# A minibinder on an FHA-domain protein: notes along the interface

## The starting pose

The target is an FHA domain-containing protein from an unclassified member of the Chloroflexota; FHA domains are best known for recognising phosphothreonine-containing peptides. The binder is a 64-residue minibinder. Every structure here is a model, and each verdict on a candidate rests on a computed estimate of its interface, not on a measurement.

Target sequence: MTDKGAGVICPSCGIENLPGTLFCVQCGTYLPSGGPLRTESFPEQERVPARPWRSEEGAEREKALSIDLEIVNTGREMTLALDSEILLGRLDAAHGIFPEVDLAADGGLEHGISRRHARVYMREGHCFIEDLDSTNGTFLNAERLTPYLPYRFNDGDTLSLGTMQLKIHVHTVD

Starting design sequence: PVSDEEMARRLVAILEEIFAAFPGEEGLRLTRRYIDRNARQGLAPEVIRAMRRALAGFEREVAQ

Here is the predicted structure of the unmutated complex.
Amino acid sequence: MTDKGAGVICPSCGIENLPGTLFCVQCGTYLPSGGPLRTESFPEQERVPARPWRSEEGAEREKALSIDLEIVNTGREMTLALDSEILLGRLDAAHGIFPEVDLAADGGLEHGISRRHARVYMREGHCFIEDLDSTNGTFLNAERLTPYLPYRFNDGDTLSLGTMQLKIHVHTVD
Amino acid sequence: PVSDEEMARRLVAILEEIFAAFPGEEGLRLTRRYIDRNARQGLAPEVIRAMRRALAGFEREVAQ
Repeated sequence: MTDKGAGVICPSCGIENLPGTLFCVQCGTYLPSGGPLRTESFPEQERVPARPWRSEEGAEREKALSIDLEIVNTGREMTLALDSEILLGRLDAAHGIFPEVDLAADGGLEHGISRRHARVYMREGHCFIEDLDSTNGTFLNAERLTPYLPYRFNDGDTLSLGTMQLKIHVHTVD
Repeated sequence: PVSDEEMARRLVAILEEIFAAFPGEEGLRLTRRYIDRNARQGLAPEVIRAMRRALAGFEREVAQ
């Protein structure tokens, strides 16, 4: 019998955690068994009116772009080619979740990063990010993003996944 | 800041999670892909070596 509010009960300390929580908020135990797929695949969340991306005067010949992400708390830098959609999050192999950018080793749990937190991609020569209804939100220059809506970002912007800050550098590839 | 030793432990634990979920050849493929993605992204050589040692252990298990 599954009802609304199907949270995850920690096997170590017994408290209930919100759906999508990968580590118990009380004791830090990894919570591998949960049904977050149902909540993460439900775009039924209300879409706050936002400035949706519009396909217009930015539609030039697509340039090859790459992103450098600097993870502020560890100093680790990553270079990513935007030749396909890139998932940012925390790996969960048991549930088949393999983000192209896995932040688990960089303290993703402590910073509240979901397994499928956000995605970045290039379209019509511009870089976009979408929050995937993450538990703790995605922020672009301190502004919280509406889930599932595309937001354009540029070189030098600051991205936050939960409380983890990433500095973004966008480069045109020759 | 996270030390190289701690980073290595965290990354090796992630590789072990992958291989536990996908024993056999698929686990090897997924592990190699994860290592390759991370090999040039701000990781010290000893961290990369620790990850490759874990992979070698998995390869021996699959070969049995």

The starting design lays two helices against the target. On helix 1, the binder's Met7, Arg10, Leu11 and Ile14 gather around the target's Ala105, and Arg10 also hydrogen-bonds to that residue's backbone. Further along, Ile14, Glu17 and Ile18 meet the target's Leu91, while Ala21 rests on Ala93. Phe22, in the loop after helix 1, covers the target's Ala93 and Phe98. Helix 2 brings Leu30 to Phe98, Tyr34 to Leu91 and Asp102, and Arg37 to Glu100. Near its end, Asn38 hydrogen-bonds to the target's Arg76 and Gln41 lies on Met78. Leu43, in the following loop, leans on Arg76.

## Helix 1 and the loop after it

The first candidate carries the swap Ile14Phe. In the starting design, Ile14 sits mid-helix, filling a greasy spot between the target's Leu91 and Ala105. With Phe there, the modelled interaction gets much weaker, and the starting design stays the running best. The model no longer places the binder reliably, so no new contacts can be read. The larger aromatic ring may simply be too bulky for this spot.

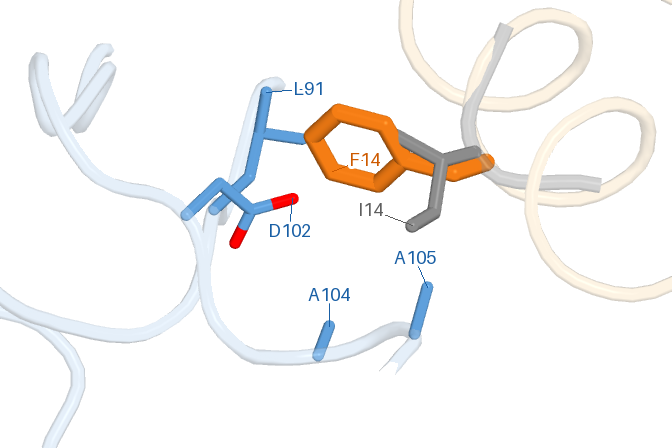
Ile14Phe, with the old side chain in gray, the new one in orange and the target's Leu91, Asp102, Ala104 and Ala105 in blue, the variant laid onto the earlier design's pose. Each close-up shows one of several predicted models, with close polar atoms joined by dashes; only those that persist from model to model count as bonds in the text.

Next comes Phe22Tyr, in the loop. Phe22 lies against the target's Ala93 and Phe98. The modelled interaction gets stronger, and Tyr22 is carried forward. The new ring keeps both contacts, reaches the target's Tyr30 and hydrogen-bonds to the backbone of Ala93. Nearby, the binder's Glu26 and Arg29 now hydrogen-bond to Tyr30, and Leu30 touches it. A likely reason is that Tyr keeps the aromatic surface while adding a polar group that can bond.

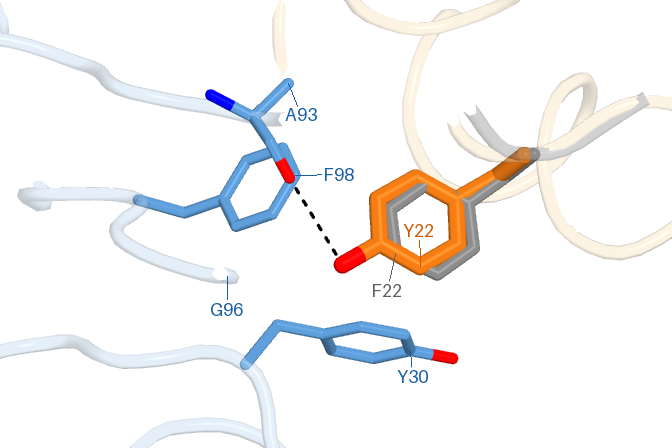
Phe22Tyr beside the target's Tyr30, Ala93, Gly96 and Phe98, with the old binder laid onto the new pose.

Glu17Asp shortens an acidic side chain on helix 1. Glu17 hydrogen-bonds to the backbone of the target's Ala93 and rests on that residue, although the target's Asp92, also negative, is close by. The swap makes the modelled interaction weaker, so Glu17 stays. Asp17 only grazes Ala93, and Arg29 and Arg37 lose their polar links to the target's Tyr30 and Glu100. The shorter acid probably cannot keep the hydrogen bond.

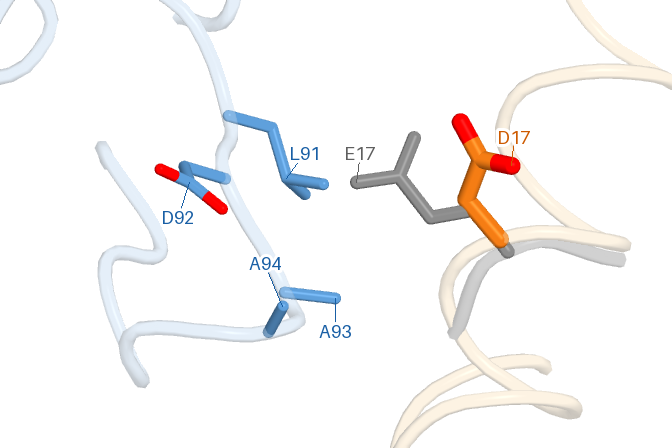
Glu17Asp beside the target's Leu91, Asp92, Ala93 and Ala94.

Leu11Glu is tried near the start of the same helix, where Leu11 covers the target's Ala105. The modelled interaction gets much weaker and Leu11 is kept. Glu11 still lies on Ala105, and the binder's Ile18, Arg37 and Gln41 even pick up contacts, while Arg29 loses its bond to Tyr30. These changes don't account for so large a drop. Negative charge may be unwelcome here, since the target has acids of its own, Glu100 and Asp102, in this region.

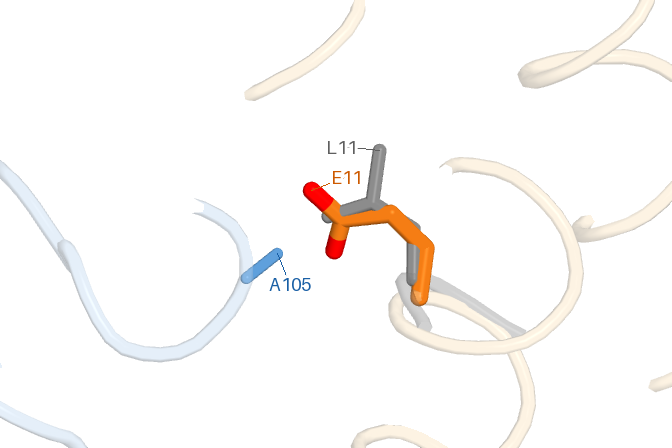
Leu11Glu beside the target's Ala105.

## Across both helices to Arg76

One candidate pairs Ile14Tyr with Gln41Tyr. In the running best, Ile14 nestles against the target's Leu91, Ala104 and Ala105, while Gln41, near the end of helix 2, lies on Met78. Together the swaps leave the modelled interaction much weaker, and neither is kept. The pose is again too uncertain to give contacts. A bulky ring at position 14 is a plausible culprit, as Phe alone also fared badly there; what Tyr41 contributes cannot be separated.

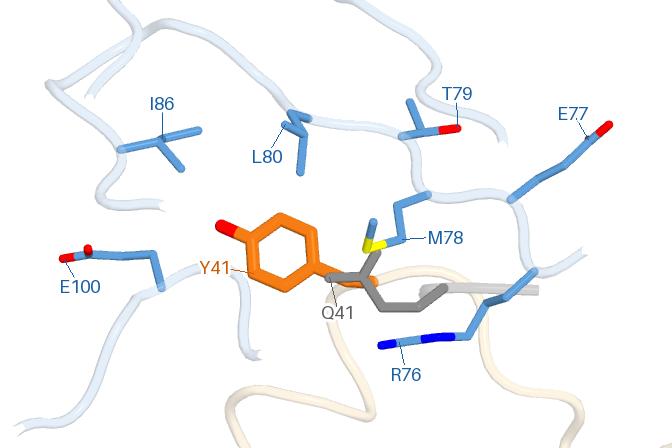
Gln41Tyr beside the target's Arg76, Glu77, Met78, Thr79, Leu80, Ile86 and Glu100.

Another pair joins Leu11Lys to Leu43Asp. Leu11 covers the target's Ala105; Leu43 leans on Arg76. This time the modelled interaction gets stronger, and both Lys11 and Asp43 are carried forward. Asp43 forms a salt bridge with the target's Arg76. Lys11 still covers Ala105, though its positive charge sits near that same arginine. Gln41 gains a backbone-to-backbone hydrogen bond with Thr79, a side-chain bond to the backbone of Glu100 and contact with Leu80. Against that, Ile14 leaves Ala104 and Arg37 loses its salt bridge with Glu100. The opposite charges of Asp43 and Arg76 offer a plausible reason, but the two swaps are not tested apart.

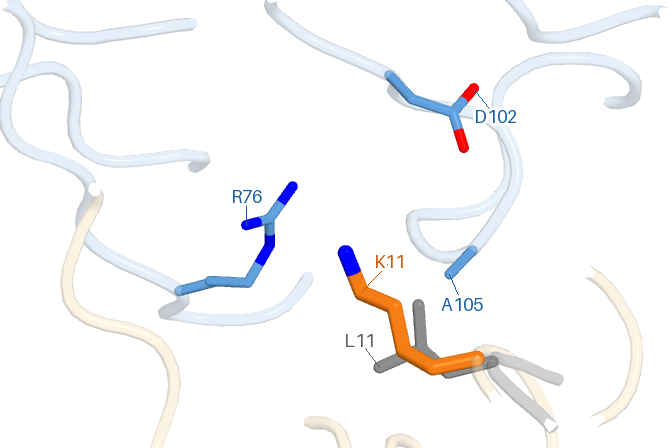
Leu11Lys beside the target's Arg76, Asp102 and Ala105.

Asn38Gln lengthens a polar side chain on helix 2. By now Asn38 does little more than brush the target's Arg76. The modelled interaction gets stronger again and Gln38 joins the running best. Yet Gln38 holds no lasting contact with the target, so the contacts leave this gain unexplained.

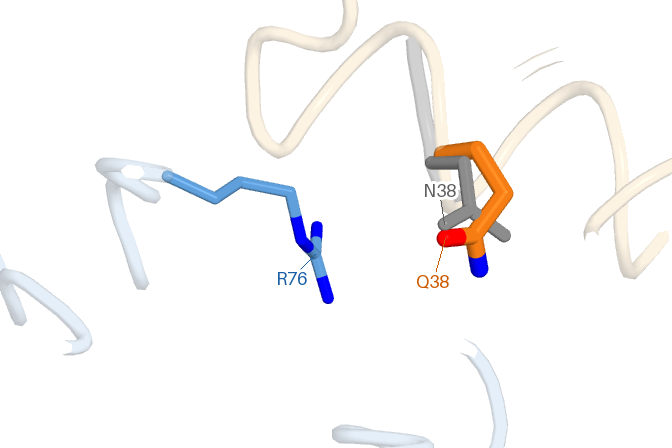
Asn38Gln beside the target's Arg76.

## Along helix 2

Leu30Ile changes the shape of a greasy side chain but not its size. Leu30 sits among the target's Phe23, Tyr30 and Phe98. The modelled interaction holds level, and Leu30 stays. Ile30 touches the same three residues, while Met7, Arg33 and Arg37 each add a contact elsewhere. Two hydrophobic side chains of equal size seem to serve this aromatic pocket equally well.

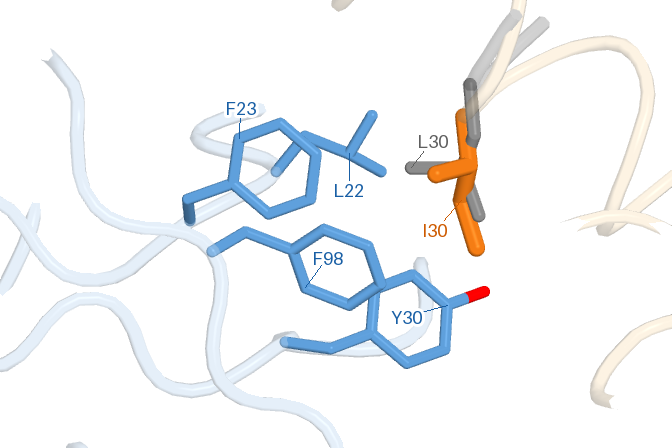
Leu30Ile beside the target's Leu22, Phe23, Tyr30 and Phe98.

The next candidate combines Ala21Leu, at the end of helix 1, with Gln38Phe on helix 2. Ala21 rests on the target's Ala93, and Gln38 has no lasting contact. With both swaps the modelled interaction gets much weaker, so both are dropped. The binder is not placed with any confidence, and this candidate alone cannot say which swap does the harm.

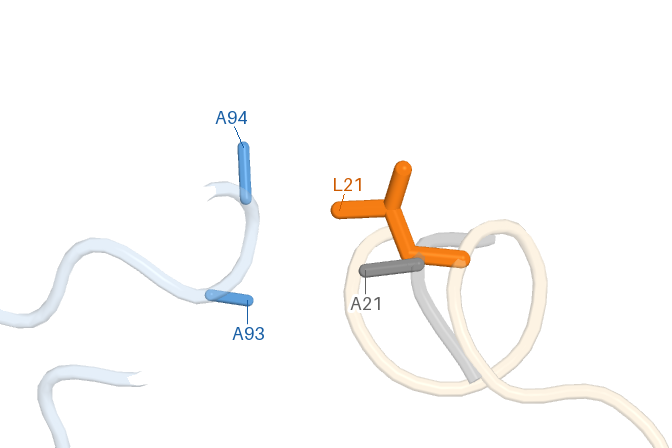
Ala21Leu beside the target's Ala93 and Ala94.

Gln41Arg is then tried along with Ile48Val. Gln41 pairs backbone to backbone with the target's Thr79, lies on Leu80 and hydrogen-bonds through its side chain to the backbone of Glu100. Ile48, on helix 3, stands clear of the target. The pair makes the modelled interaction much weaker, and the running best is unchanged. No dependable contacts remain to be read. Arg41 replaces the residue that touches the target, which makes it the likelier cause, but Ile48Val is never separated from it.

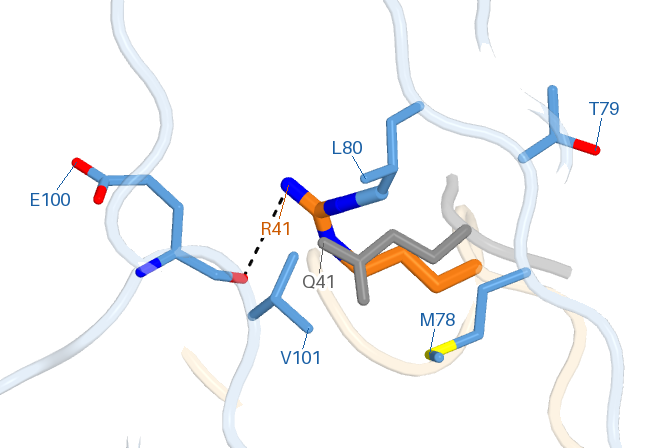
Gln41Arg beside the target's Met78, Thr79, Leu80, Glu100 and Val101.

## Back along helix 1

Lys11Arg exchanges one positive side chain for another. Lys11 covers the target's Ala105 and lies near the like-charged Arg76. The modelled interaction barely moves, and Lys11 stays. Arg11 keeps both of those neighbours and adds a salt bridge with the target's Asp102. That extra link brings no clear predicted benefit, perhaps because the like charge of Arg76 remains close.

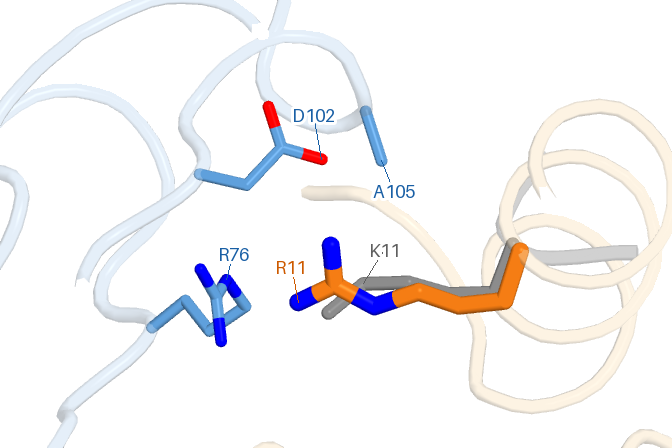
Lys11Arg beside the target's Arg76, Asp102 and Ala105.

Ile18Leu is another swap between side chains of equal size. Ile18 lies against the target's Leu91 and Phe98. Here the modelled interaction gets much weaker, and Ile18 is retained. Leu18 holds on to Phe98 but meets Ala93 in place of Leu91, and the neighbouring Glu17 loses its contact and hydrogen bond with Ala93. The differently branched side chain probably fits less well between these residues.

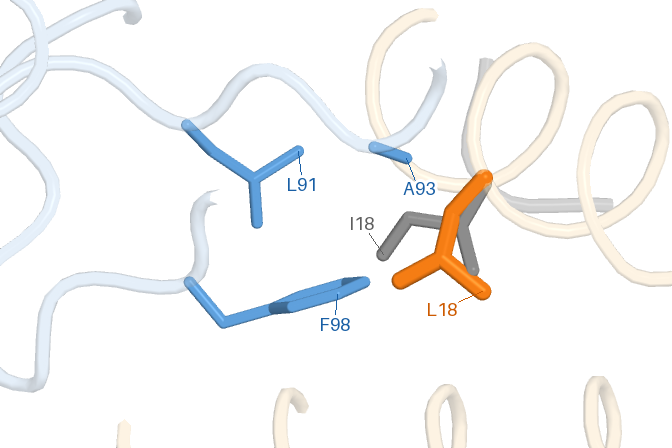
Ile18Leu beside the target's Leu91, Ala93 and Phe98.

Ala21Leu now stands alone, with Gln38 left in place. Ala21 is a small residue set against the target's Ala93. By itself the swap leaves the modelled interaction much weaker, and Ala21 stays. Leu21 touches both Ala93 and Ala94, and Arg37 gains a hydrogen bond to the backbone of Phe98, but Glu17 loses its bond to Ala93 and Ile14 leaves Ala105. The larger side chain probably crowds a tight spot. It is enough on its own to do harm, though Gln38Phe remains unjudged.

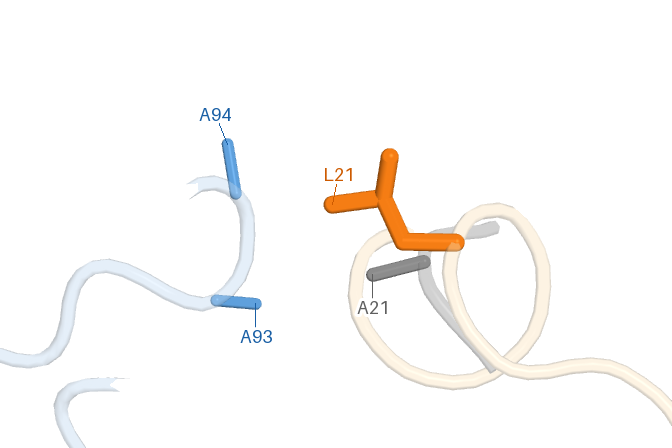
Ala21Leu beside the target's Ala93 and Ala94.

Pro1Arg changes the loose start of the chain, where Pro1 just reaches the target's Thr74. The modelled interaction is about as strong as before, so Pro1 stays. Arg1 skims Asn73, Thr74 and Gly75 without settling on any of them, which may be why its charge counts for little.

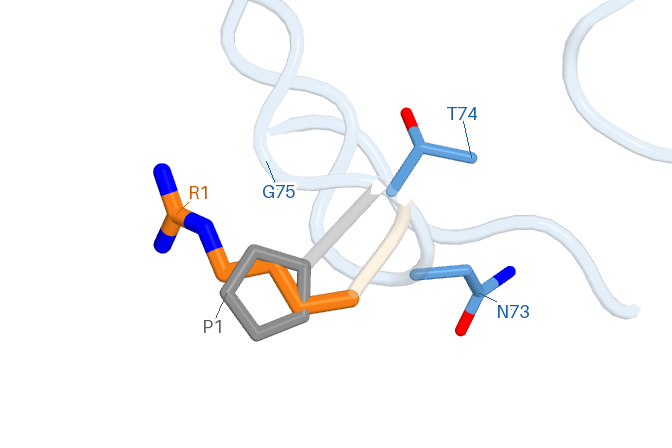
Pro1Arg beside the target's Asn73, Thr74 and Gly75.

## Around the target's Tyr30

Glu26Arg reverses a charge at the start of helix 2. Glu26 hydrogen-bonds to the target's Tyr30 and lies against it. The modelled interaction is essentially unchanged, and Glu26 is kept. Arg26 has no lasting contact, Tyr22 and Leu30 both come away from Tyr30, and Arg33 leaves Phe23. Losing this cluster seems to cost little here, and the contacts don't show what makes up for it.

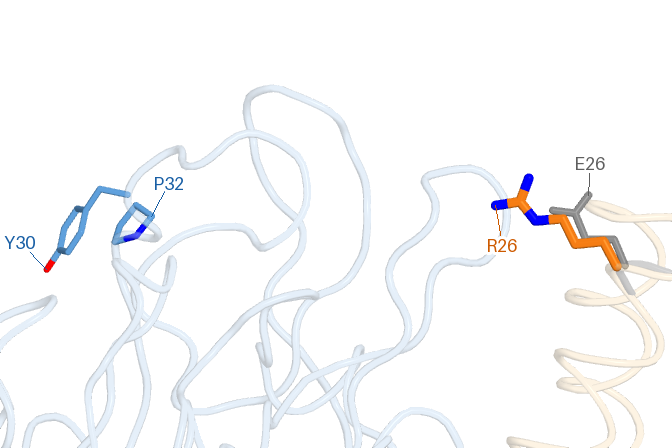
Glu26Arg beside the target's Tyr30 and Pro32.

Arg33Leu removes a charge one turn further along. Arg33 lies against the target's Phe23. Again the modelled interaction stays level, and Arg33 remains. Leu33 covers Leu22 as well as Phe23, while Arg37 also touches Phe23 and hydrogen-bonds to the backbone of Phe98. Either side chain can offer carbon surface to Phe23, which may explain the tie.

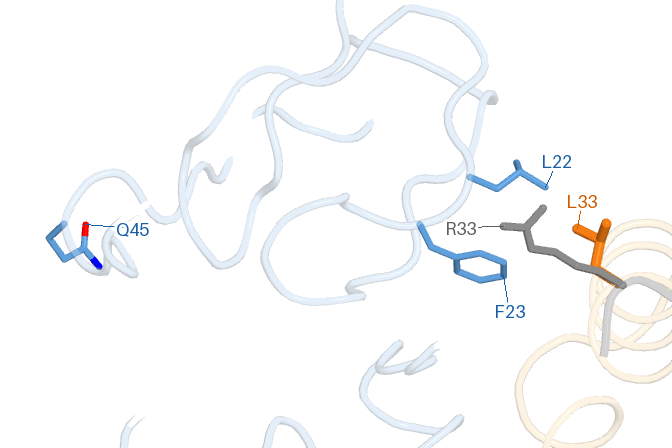
Arg33Leu beside the target's Leu22, Phe23 and Gln45.

Glu26Tyr returns to the residue that bonds with the target's Tyr30. The modelled interaction gets weaker, and Glu26 stays. Tyr26 finds no lasting contact, and the losses around Tyr30 and Phe23 are the same as with Arg26. Since Arg26 holds level despite them, those losses cannot by themselves explain the drop.

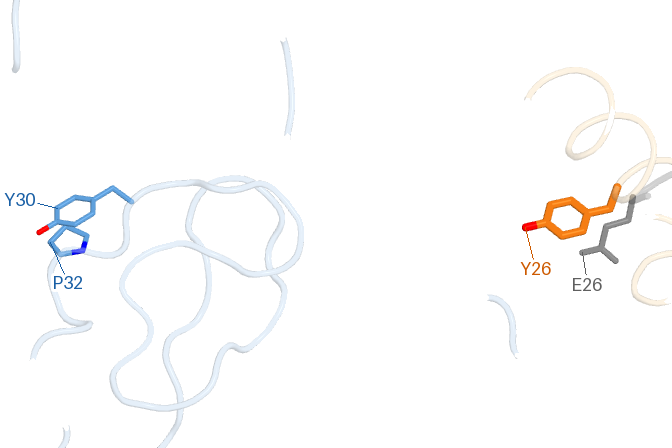
Glu26Tyr beside the target's Tyr30 and Pro32.

Glu17Ala removes the acid from helix 1 altogether. Glu17 hydrogen-bonds to the backbone of the target's Ala93, with Asp92 near enough to repel it. Without the acid the modelled interaction gets weaker, so Glu17 stays. Ala17 only skims Tyr30 and Ala93; Ile14 leaves Ala105, and Tyr22 and Glu26 lose contacts with Tyr30. As with Asp17, the likely cost is the hydrogen bond to Ala93, which seems to outweigh any relief from repulsion.

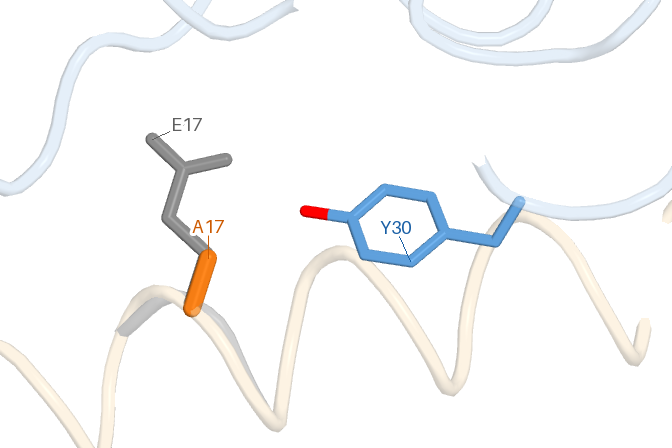
Glu17Ala beside the target's Tyr30, with the old binder laid onto the new pose.

## The final design and what this target wants

The best design overall carries Leu11Lys, Phe22Tyr, Asn38Gln and Leu43Asp, and its modelled interaction is much stronger than that of the starting design.

Final design sequence: PVSDEEMARRKVAILEEIFAAYPGEEGLRLTRRYIDRQARQGDAPEVIRAMRRALAGFEREVAQ

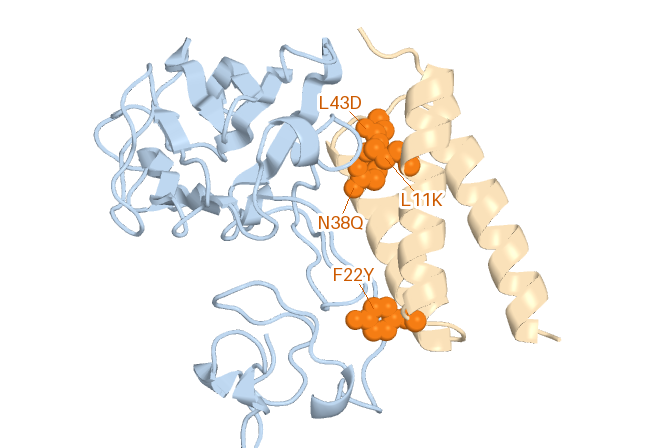
The whole final complex, with the target in pale blue, the binder in pale orange and the side chains that differ from the start as orange spheres.

The predictions favor a closely fitted helix 1. Position 14 calls for Ile against the target's Leu91 and Ala105, and bulky aromatics are best avoided. Position 18 also favors Ile; even Leu is a poor substitute. Position 21 should stay small beside Ala93. Position 17 wants the full length of Glu to bond with the backbone of Ala93, as both Asp and Ala weaken the prediction.

At position 22, Tyr is preferred to Phe: it joins aromatic contact with Tyr30 and Phe98 to a hydrogen bond with Ala93. Position 11 accepts Lys or Arg beside Ala105 but not Glu. Asp at position 43 suits the target's Arg76, though its share of the gain is not separated from that of Lys11.

Helix 2 is more forgiving in places. Position 30 needs a greasy side chain, Leu or Ile, among Phe23, Tyr30 and Phe98. Position 33 takes Arg or Leu, and position 26 takes Glu or Arg but not Tyr. Gln38 is favored for reasons the contacts don't reveal. Gln41 is worth keeping for its bonds to Thr79 and Glu100, with the caution that its replacements were only tried alongside other swaps.